User: The target is a phage protein from Gammaproteobacteria: MTEFWVIDTKVKVSPESSYEQDGSEWYYGRSVVPARSVEEAIQLLSRSLKAKHVYIENILAVINYDHQNWNSVDDEQYKTTESYEKSKEKNDVVTAVLASGLYLEAE

The starting nanobody, numbered sequentially like the target: QVQLQESGGGLVQAGGSLRLSCAASGSISSTFFMGWYRQAPGKQRELVAVILQEVTIYADSVKGRFTISRDNAKNTVYLQMDSLRPEDTAVYYCNAFDYDDVDDNYWGQGTQVTVSS

Modelled complex:
Amino acid sequence: MTEFWVIDTKVKVSPESSYEQDGSEWYYGRSVVPARSVEEAIQLLSRSLKAKHVYIENILAVINYDHQNWNSVDDEQYKTTESYEKSKEKNDVVTAVLASGLYLEAE
Amino acid sequence: QVQLQESGGGLVQAGGSLRLSCAASGSISSTFFMGWYRQAPGKQRELVAVILQEVTIYADSVKGRFTISRDNAKNTVYLQMDSLRPEDTAVYYCNAFDYDDVDDNYWGQGTQVTVSS
């Protein structure tokens, strides 16, 4: 029973990573992960990010994907629906956004 | 290695409350989920609630009635169970799982919760 998990993270990005870097100490990302449980989802995410030289410092939010929870502003800024469609197509972790600052901290 | 000790189970009437505790001995890092699963007779073990750092996840069947919390100083996780129903009757298991190390998955022995109608 596979679900799609939307996971917001605070991460460090190693200099070896191909992700764009602006010299910030911390970056914030949103990923969509197909998994049977939240534990599996975060395990798969951590492995996927480590392979790209990105290391989780904090898990900030974890929720199930639901088309009706995502508005057009969320999609434009965070690319959540696009990431879900890619994740579903590939049956794999998709990390769409790594941003410096506090973009992903909602509160 | 981690050892988990549950407490707080028992018999309660429908509509009542219980608070479960799970004390962890040993090394618990920030990559560990801690939380509660339950298993009713003849059913598979199912997730009730987990906490990872400040993020909490609940099964739909318990949202709004159960609250998970953690005291990092005591290495203890709590499950406050309110508005209990007969279908909440189960053995409740504490779990600690390191998402960065699949071999670090620990379970308590379980505590019985029985909700009478």

All structures and binding effects here are computed predictions, not measurements.

Is p.Val55Met + p.Phe97Pro + p.Asp100Ser likely to harm binding? The nanobody's Val55, in CDR2, touches target Ile59, Leu60 and Val62. In CDR3, Phe97 meets target Glu39, and Asp100 hydrogen-bonds to target Ser46 and salt-bridges to Lys50.

Advisor: Yes, likely harmful, so the start remains the working design. No reliable pose emerges, though losing both an aromatic ring and a charge pair could explain the decline.

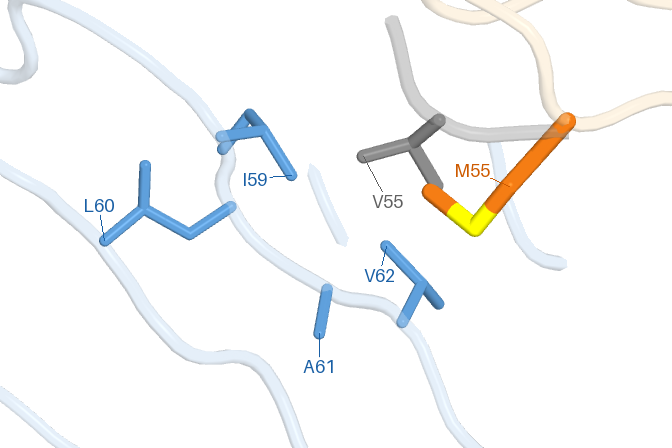
Position 55 in p.Val55Met near target Ile59 to Val62, with the old side chain gray, the new one orange and target residues blue. Only one of the repeated predictions is pictured each time, with dashes for its possible hydrogen bonds; the text counts only contacts that most of the models share.

User: Is p.Ile57Leu + p.Tyr99Asp + p.Asp100Trp worth pursuing? Ile57 touches target Val38 and Val62, Tyr99 lies against Ile42 and Ser46, and Asp100 pairs with Lys50.

Advisor: No, it is predicted to bind worse. Its placement is uncertain, but aspartate probably suits the hydrophobic Ile42 poorly, and tryptophan cannot form a salt bridge.

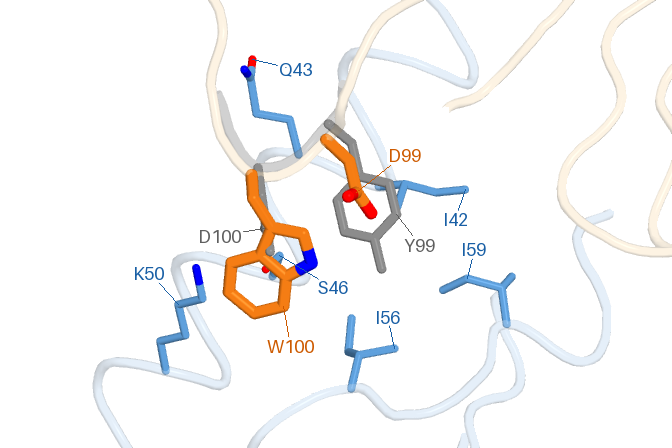
The p.Tyr99Asp and p.Asp100Trp sites, overlaid on the earlier pose, near target Ile42, Ser46 and Lys50.

User: Is p.Val55Leu + p.Val102Glu an upgrade or a downgrade? Val55 rests on target Ile59, Leu60 and Val62, while Val102 in CDR3 only grazes Gln43 and Arg47.

Advisor: A predicted upgrade, and the new working design. Glu102 forms a salt bridge with Arg47 on the target's helix. Leu55 keeps only Val62, and the nanobody's Phe33 and Ile57 lose some packing, so the charge pair is the likelier source of the gain.

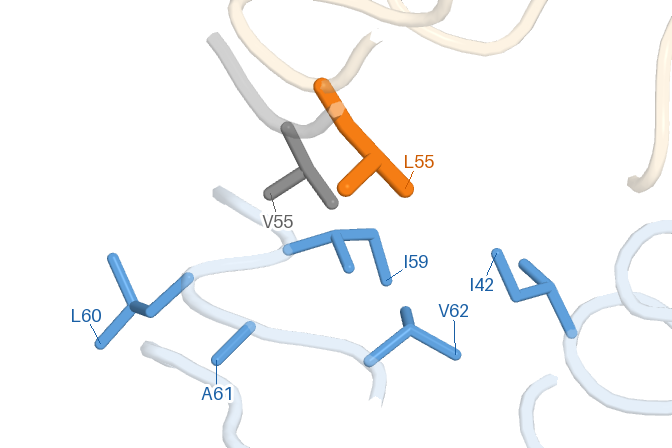
The p.Val55Leu site beside target Ile59 to Val62.

User: Would you keep or drop p.Phe33Gln + p.Val50Leu + p.Asp100Met? Phe33 in CDR1 contacts target Glu39 and Ile42, Val50 in CDR2 brushes Glu39, and Asp100 engages Ser46 and Lys50.

Advisor: Drop it; predicted binding suffers badly. The complex cannot be placed with confidence, perhaps because glutamine covers Ile42 poorly and methionine offers Lys50 no charge.

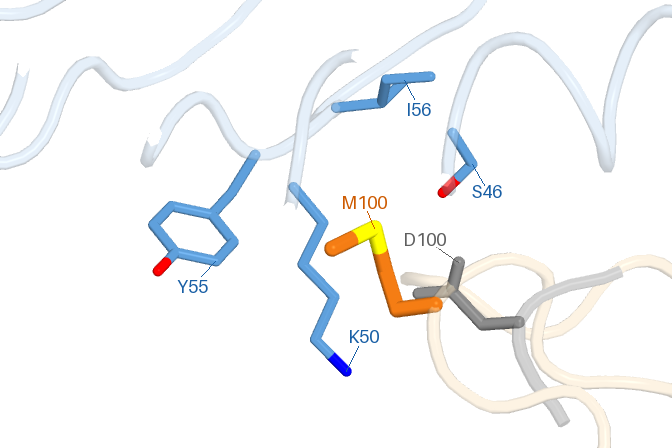
The p.Asp100Met site near target Ser46 and Lys50.

User: Would p.Met34Leu + p.Gln53Asn hurt binding? Met34 in CDR1 has no stable target contact, and Gln53 in CDR2 hydrogen-bonds to the backbone of target Ile59.

Advisor: Yes, it probably would. The shorter amide might miss that backbone, but without a trustworthy pose the cause stays open.

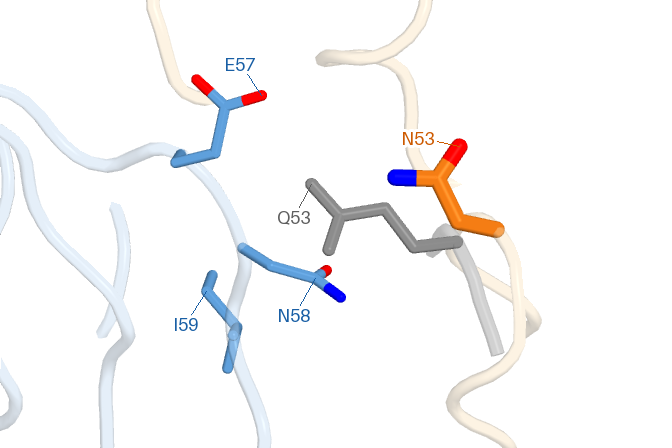
The p.Gln53Asn site beside target Glu57, Asn58 and Ile59.

User: Does p.Phe33Lys + p.Leu52Trp + p.Tyr99Leu merit pursuing? Phe33 touches target Glu39 and Ile42, Leu52 in CDR2 touches Ile59, and Tyr99 covers Ile42, Gln43 and Ser46.

Advisor: No, predicted binding is much worse. No dependable pose forms. Removing both rings from Ile42 may be costly, and tryptophan could crowd the target's strand.

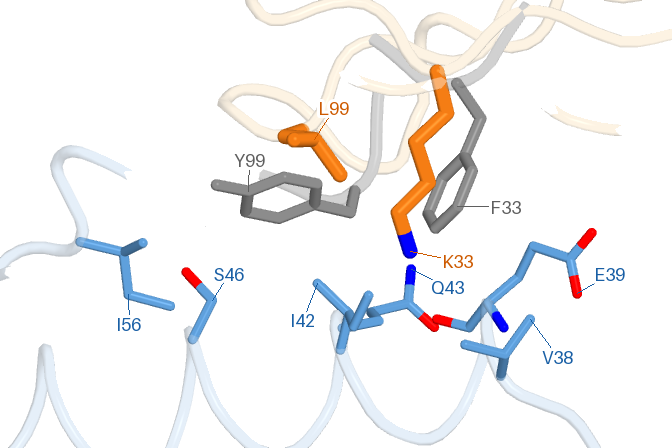
The p.Tyr99Leu and p.Phe33Lys sites, overlaid on the earlier pose, near target Glu39, Ile42 and Ser46.

User: Upgrade or downgrade for p.Thr31Ser + p.Gln53Asn + p.Phe97Trp? Thr31 in CDR1 makes no lasting contact, Gln53 bonds to the target's Ile59 backbone, and Phe97 rests on Glu39.

Advisor: A large predicted upgrade, which becomes the working design. Trp97 spans target Glu39 and Ile42, Asn53 hydrogen-bonds to Asn58, and Ser31 stays free. Nearby, Phe33 shifts from target Glu39 to Ile59, Leu55 moves from Val62 to Ala61, and framework Tyr37 settles against Glu39. The larger ring plausibly covers the helix better, though its share is not isolated. Asn53 also featured in an unfavorable mutant, so its context seems to matter.

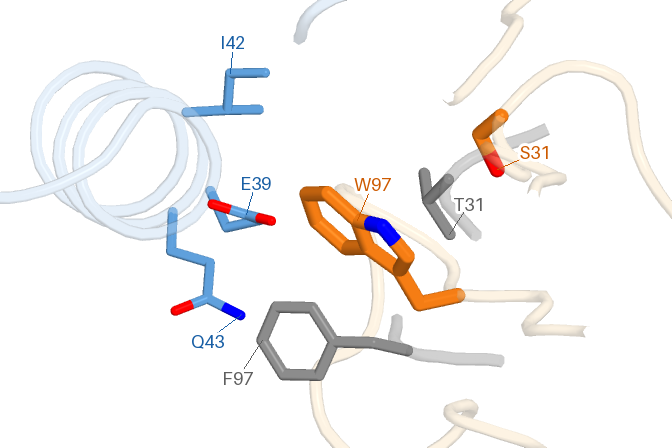
The p.Phe97Trp and p.Thr31Ser sites, with target Glu39, Ile42 and Gln43.

User: Keep or drop p.Asn53Gln + p.Glu102Pro? Asn53 bonds to target Asn58, and Glu102 pairs with Arg47.

Advisor: Drop it; modelled binding weakens. Gln53 preserves the Asn58 bond, whereas Pro102 only skims Gln43, which points to the missing salt bridge or a stiffened loop.

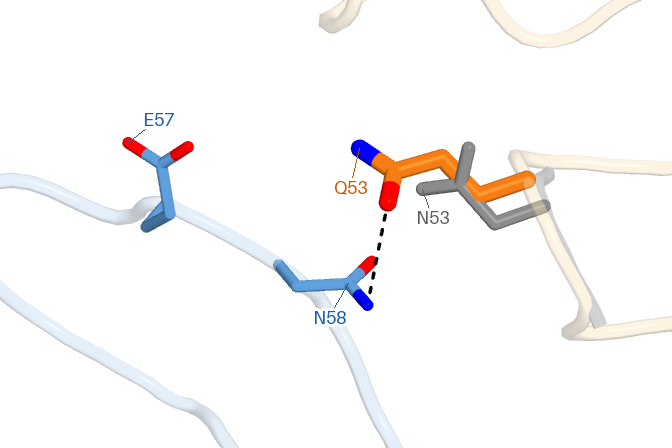
The p.Asn53Gln site beside target Glu57 and Asn58.

User: Is p.Phe33Ile + p.Asp100Ser + p.Glu102Ala likely to be harmful? Phe33 sits on target Ile42 and Ile59, while Asp100 and Glu102 pair with Lys50 and Arg47.

Advisor: Yes, likely very harmful. The pose is unresolved, plausibly because both acids facing the helix's basic residues disappear along with a ring.

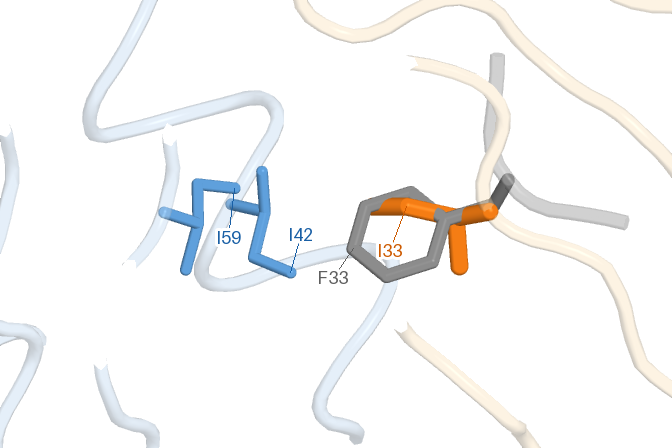
The p.Phe33Ile site near target Ile42 and Ile59.

User: Is p.Leu55Val + p.Glu102Val worth following up? Leu55 contacts target Ile59 and Ala61, and Glu102 salt-bridges to Arg47.

Advisor: No, it is expected to bind worse. Val55 still finds the strand, at Ile59 and Leu60, while Val102 touches Gln43 without replacing the charge pair. This reversal supports the earlier pair of substitutions, again probably through Glu102.

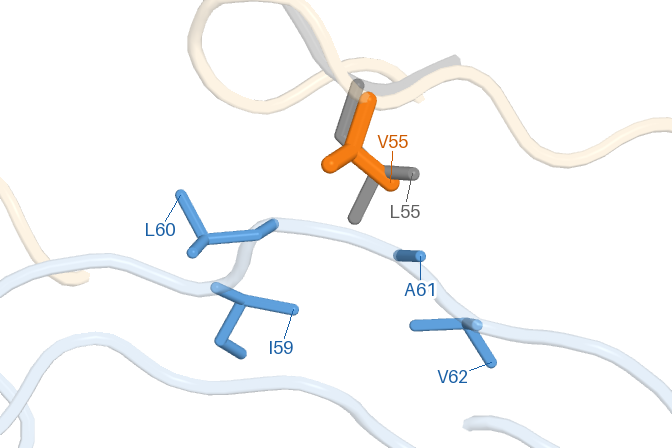
The p.Leu55Val site along target Ile59 to Val62.

User: Is p.Leu55Gly + p.Tyr99Phe + p.Asp100Thr a step up or down? Leu55 touches target Ile59 and Ala61, and Asp100 holds Lys50. Tyr99 lies on Ile42, Ile56 and Ile59, with its backbone bonded to Ser46.

Advisor: A long step down in the predictions, with no convincing pose. Glycine gives up side-chain packing and threonine gives up the charge, so the effect of losing tyrosine's hydroxyl cannot be separated.

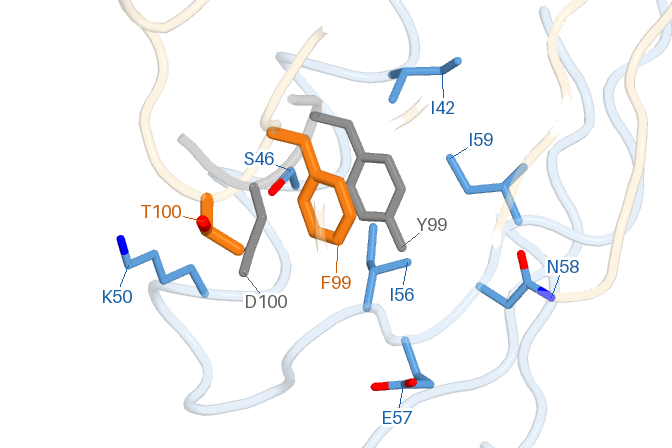
The p.Tyr99Phe and p.Asp100Thr sites near target Ile42, Lys50, Ile56 and Ile59.

User: Would you keep p.Asn53Gly + p.Leu55Phe + p.Tyr99Gly? Asn53 bonds to target Asn58, Leu55 meets Ile59 and Ala61, and Tyr99 covers Ile42, Ile56 and Ile59.

Advisor: Drop it; predicted binding falls sharply. The arrangement is uncertain, but glycine at 99 would leave the hydrophobic patch between helix and strand bare, and glycine at 53 has no amide side chain for Asn58.

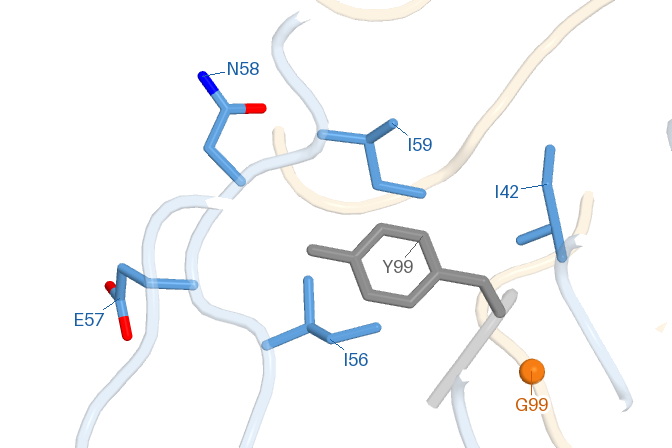
The p.Tyr99Gly site, overlaid on the earlier pose, near target Ile42, Ile56 and Ile59.

User: Is p.Leu52Arg + p.Ile57Asn + p.Tyr99Met likely to damage binding? Leu52 touches target Ile59, Ile57 touches Val38 and Val62, and Tyr99 sits on the isoleucine patch.

Advisor: Yes, likely severely. Arg52 hydrogen-bonds to target Asn58 and the Glu57 backbone, but Asn57 hardly reaches the valines, and Met99 retains Ile42 and Ile56 without Ile59. The new polar bonds apparently cannot make up for thinner hydrophobic packing.

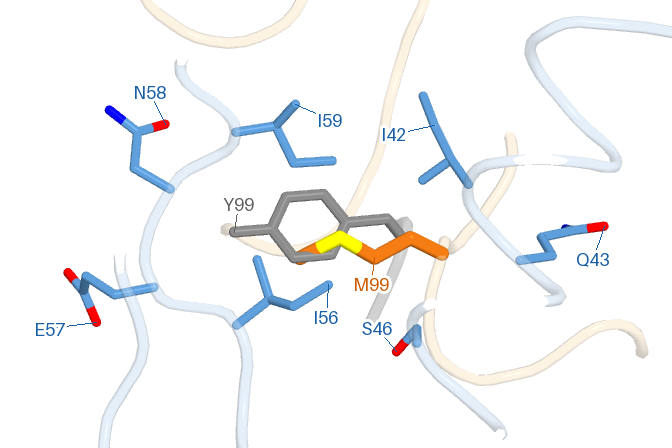
The p.Tyr99Met site near target Ile42, Ile56 and Ile59.

User: Is p.Ser29Asn + p.Met34Leu + p.Leu52Asn worth pursuing? Ser29 and Met34 in CDR1 have no persistent target contact, and Leu52 leans on target Ile59.

Advisor: Yes, it is predicted to bind better and becomes the working design. None of the new side chains steadily touches the target, so their contacts do not explain this. Elsewhere, Trp97 adds target Gln43, and Asp100 gains a Ser46 bond and packing on Lys50, while Tyr99 loses its backbone bond to Ser46. Some of these shifts also occur in poorer mutants, so an indirect effect on loop shape is only a guess.

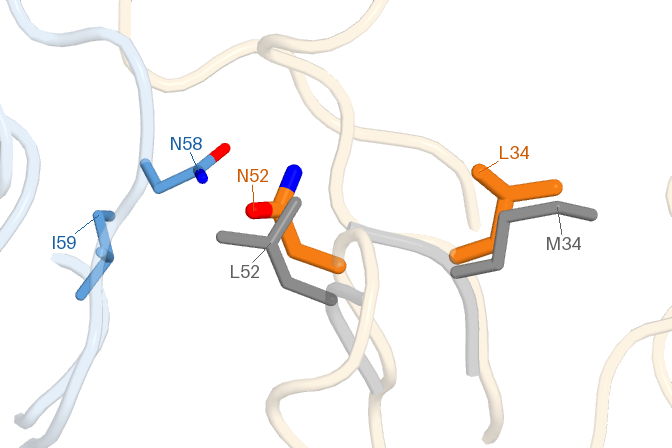
The p.Leu52Asn and p.Met34Leu sites, with target Asn58 and Ile59.

User: Is p.Ile57Phe + p.Trp97Arg + p.Tyr99His an upgrade or a downgrade? Ile57 contacts target Val38 and Val62, Trp97 spans Glu39, Ile42 and Gln43, and Tyr99 covers the isoleucines.

Advisor: A steep predicted downgrade, lacking any reliable pose. Arginine could in principle pair with Glu39, but it and histidine probably make poor partners for the hydrophobic surface around Ile42.

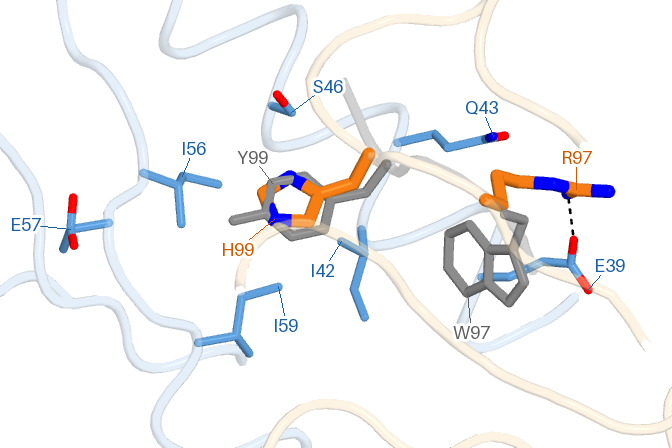
The p.Tyr99His and p.Trp97Arg sites near target Glu39, Ile42 and Ile56.

User: Keep or drop p.Phe33Ile + p.Leu55Phe + p.Trp97Phe? Phe33 touches target Ile42 and Ile59, Leu55 touches Ile59 and Ala61, and Trp97 lies along the helix.

Advisor: Drop it; computed binding suffers greatly. Ile33 reaches only Ile42, Phe55 meets Ile59 and Val62, and Phe97 keeps tryptophan's partners with a smaller ring. The nanobody's Asn53 also loses its Asn58 bond, and Tyr37 its packing on Glu39, suggesting a looser fit overall.

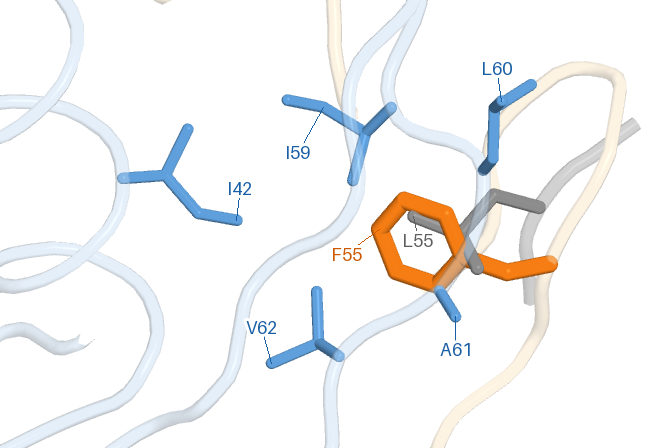
The p.Leu55Phe site near target Ile59, Ala61 and Val62.

User: Would p.Trp97Phe + p.Tyr99Phe + p.Glu102Pro be harmful? Trp97 contacts target Glu39, Ile42 and Gln43, Tyr99 contacts Ile42, Ile56 and Ile59, and Glu102 pairs with Arg47.

Advisor: Yes, likely very harmful. Phe99 retains the isoleucines and its backbone bonds to Ser46, but Phe97 loses Gln43, and Pro102 merely brushes Gln43 and Arg47. The smaller ring at 97 and the missing salt bridge are the likelier causes.

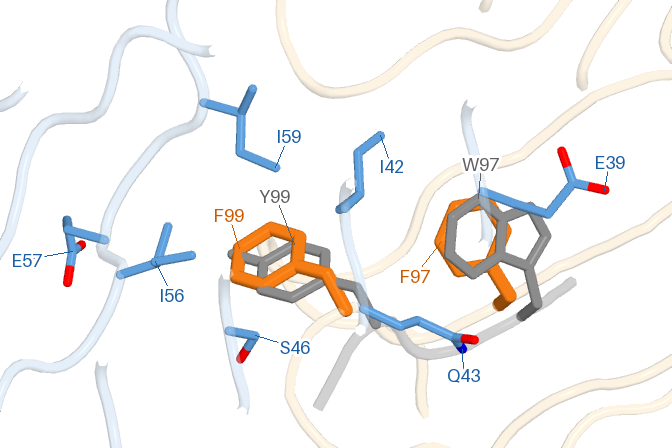
The p.Tyr99Phe and p.Trp97Phe sites near target Glu39, Ile42, Gln43 and Ile59.

User: Does p.Ile57Tyr + p.Trp97Ile + p.Asp100Val deserve a follow-up? Ile57 rests on target Val38 and Val62, Trp97 covers the helix around Ile42, and Asp100 engages Ser46 and Lys50.

Advisor: No, it is predicted to bind far worse, and its position on the target is unclear. Tyrosine may be too bulky beside the valines, isoleucine covers less than tryptophan, and valine cannot pair with Lys50.

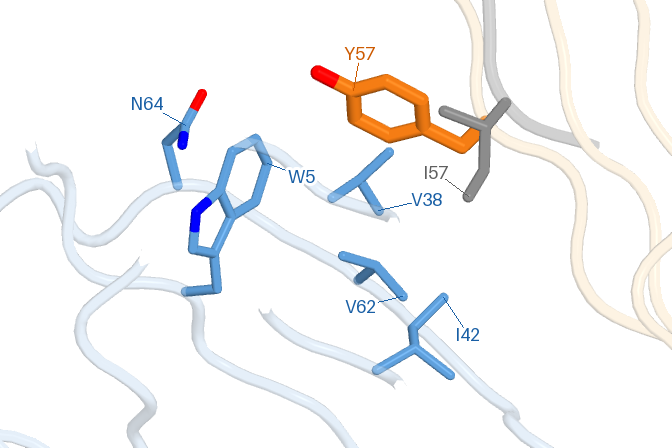
The p.Ile57Tyr site near target Val38 and Val62.

User: Upgrade or downgrade for p.Phe33Tyr + p.Asp100Arg + p.Glu102Gly? Phe33 sits against target Ile42 and Ile59, Asp100 pairs with Lys50, and Glu102 with Arg47.

Advisor: A major predicted downgrade, without a credible pose. Both acids are gone, and Arg100 would bring positive charge toward Lys50, which could mask any effect of Tyr33.

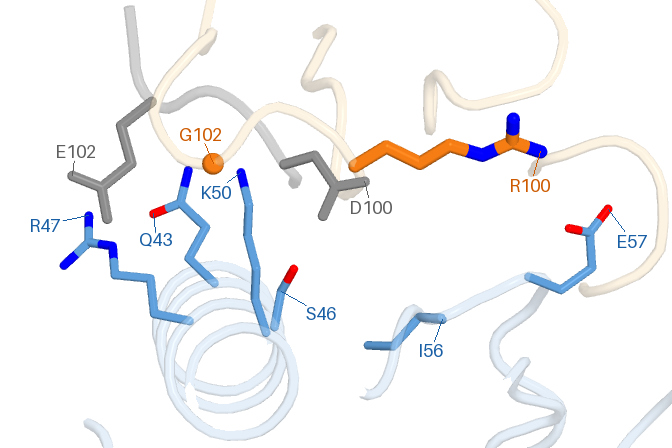
The p.Asp100Arg and p.Glu102Gly sites near target Ser46, Arg47 and Lys50.

User: Which design comes out best, and what does this target want?

Advisor: The best carries p.Ser29Asn + p.Thr31Ser + p.Met34Leu + p.Leu52Asn + p.Gln53Asn + p.Val55Leu + p.Phe97Trp + p.Val102Glu. It is predicted to bind far better than the start, with moderate confidence in the interface: QVQLQESGGGLVQAGGSLRLSCAASGSINSSFFLGWYRQAPGKQRELVAVINNELTIYADSVKGRFTISRDNAKNTVYLQMDSLRPEDTAVYYCNAWDYDDEDDNYWGQGTQVTVSS

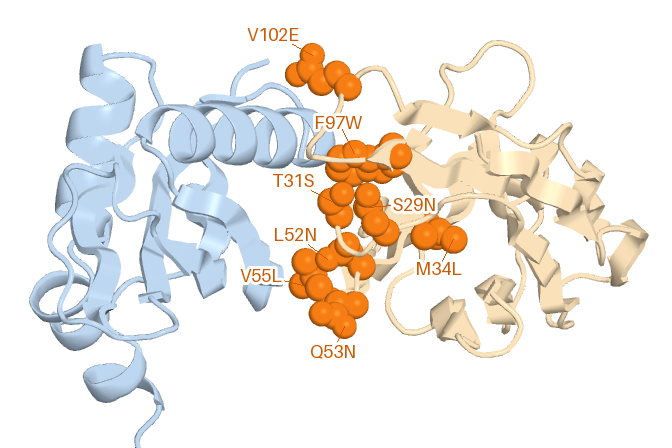
The whole final complex, with the target pale blue, the nanobody pale orange and side chains that differ from the start as orange spheres.

Every mutant combines substitutions, so preferences at single positions are inferences. The predictions favor aromatic cover where the target's helix meets its strand: the nanobody's Phe33 on target Ile42 and Ile59, Trp97 on Glu39, Ile42 and Gln43, and Tyr99 on Ile42, Ile56 and Ile59. They also favor acids facing the helix's basic residues, with Asp100 at target Lys50 and Ser46, and Glu102 at Arg47.

Around that core, they favor medium aliphatic side chains, Leu55 on target Ile59 and Ala61 and Ile57 on Val38 and Val62. Polar support comes from Asn53 bonding to target Asn58 and framework Tyr37 to Glu39, while position 52 can do without a contact. The predictions argue against removing or reversing either acid, shrinking the rings or swapping them for charged residues, and putting aromatic bulk at 55 or 57.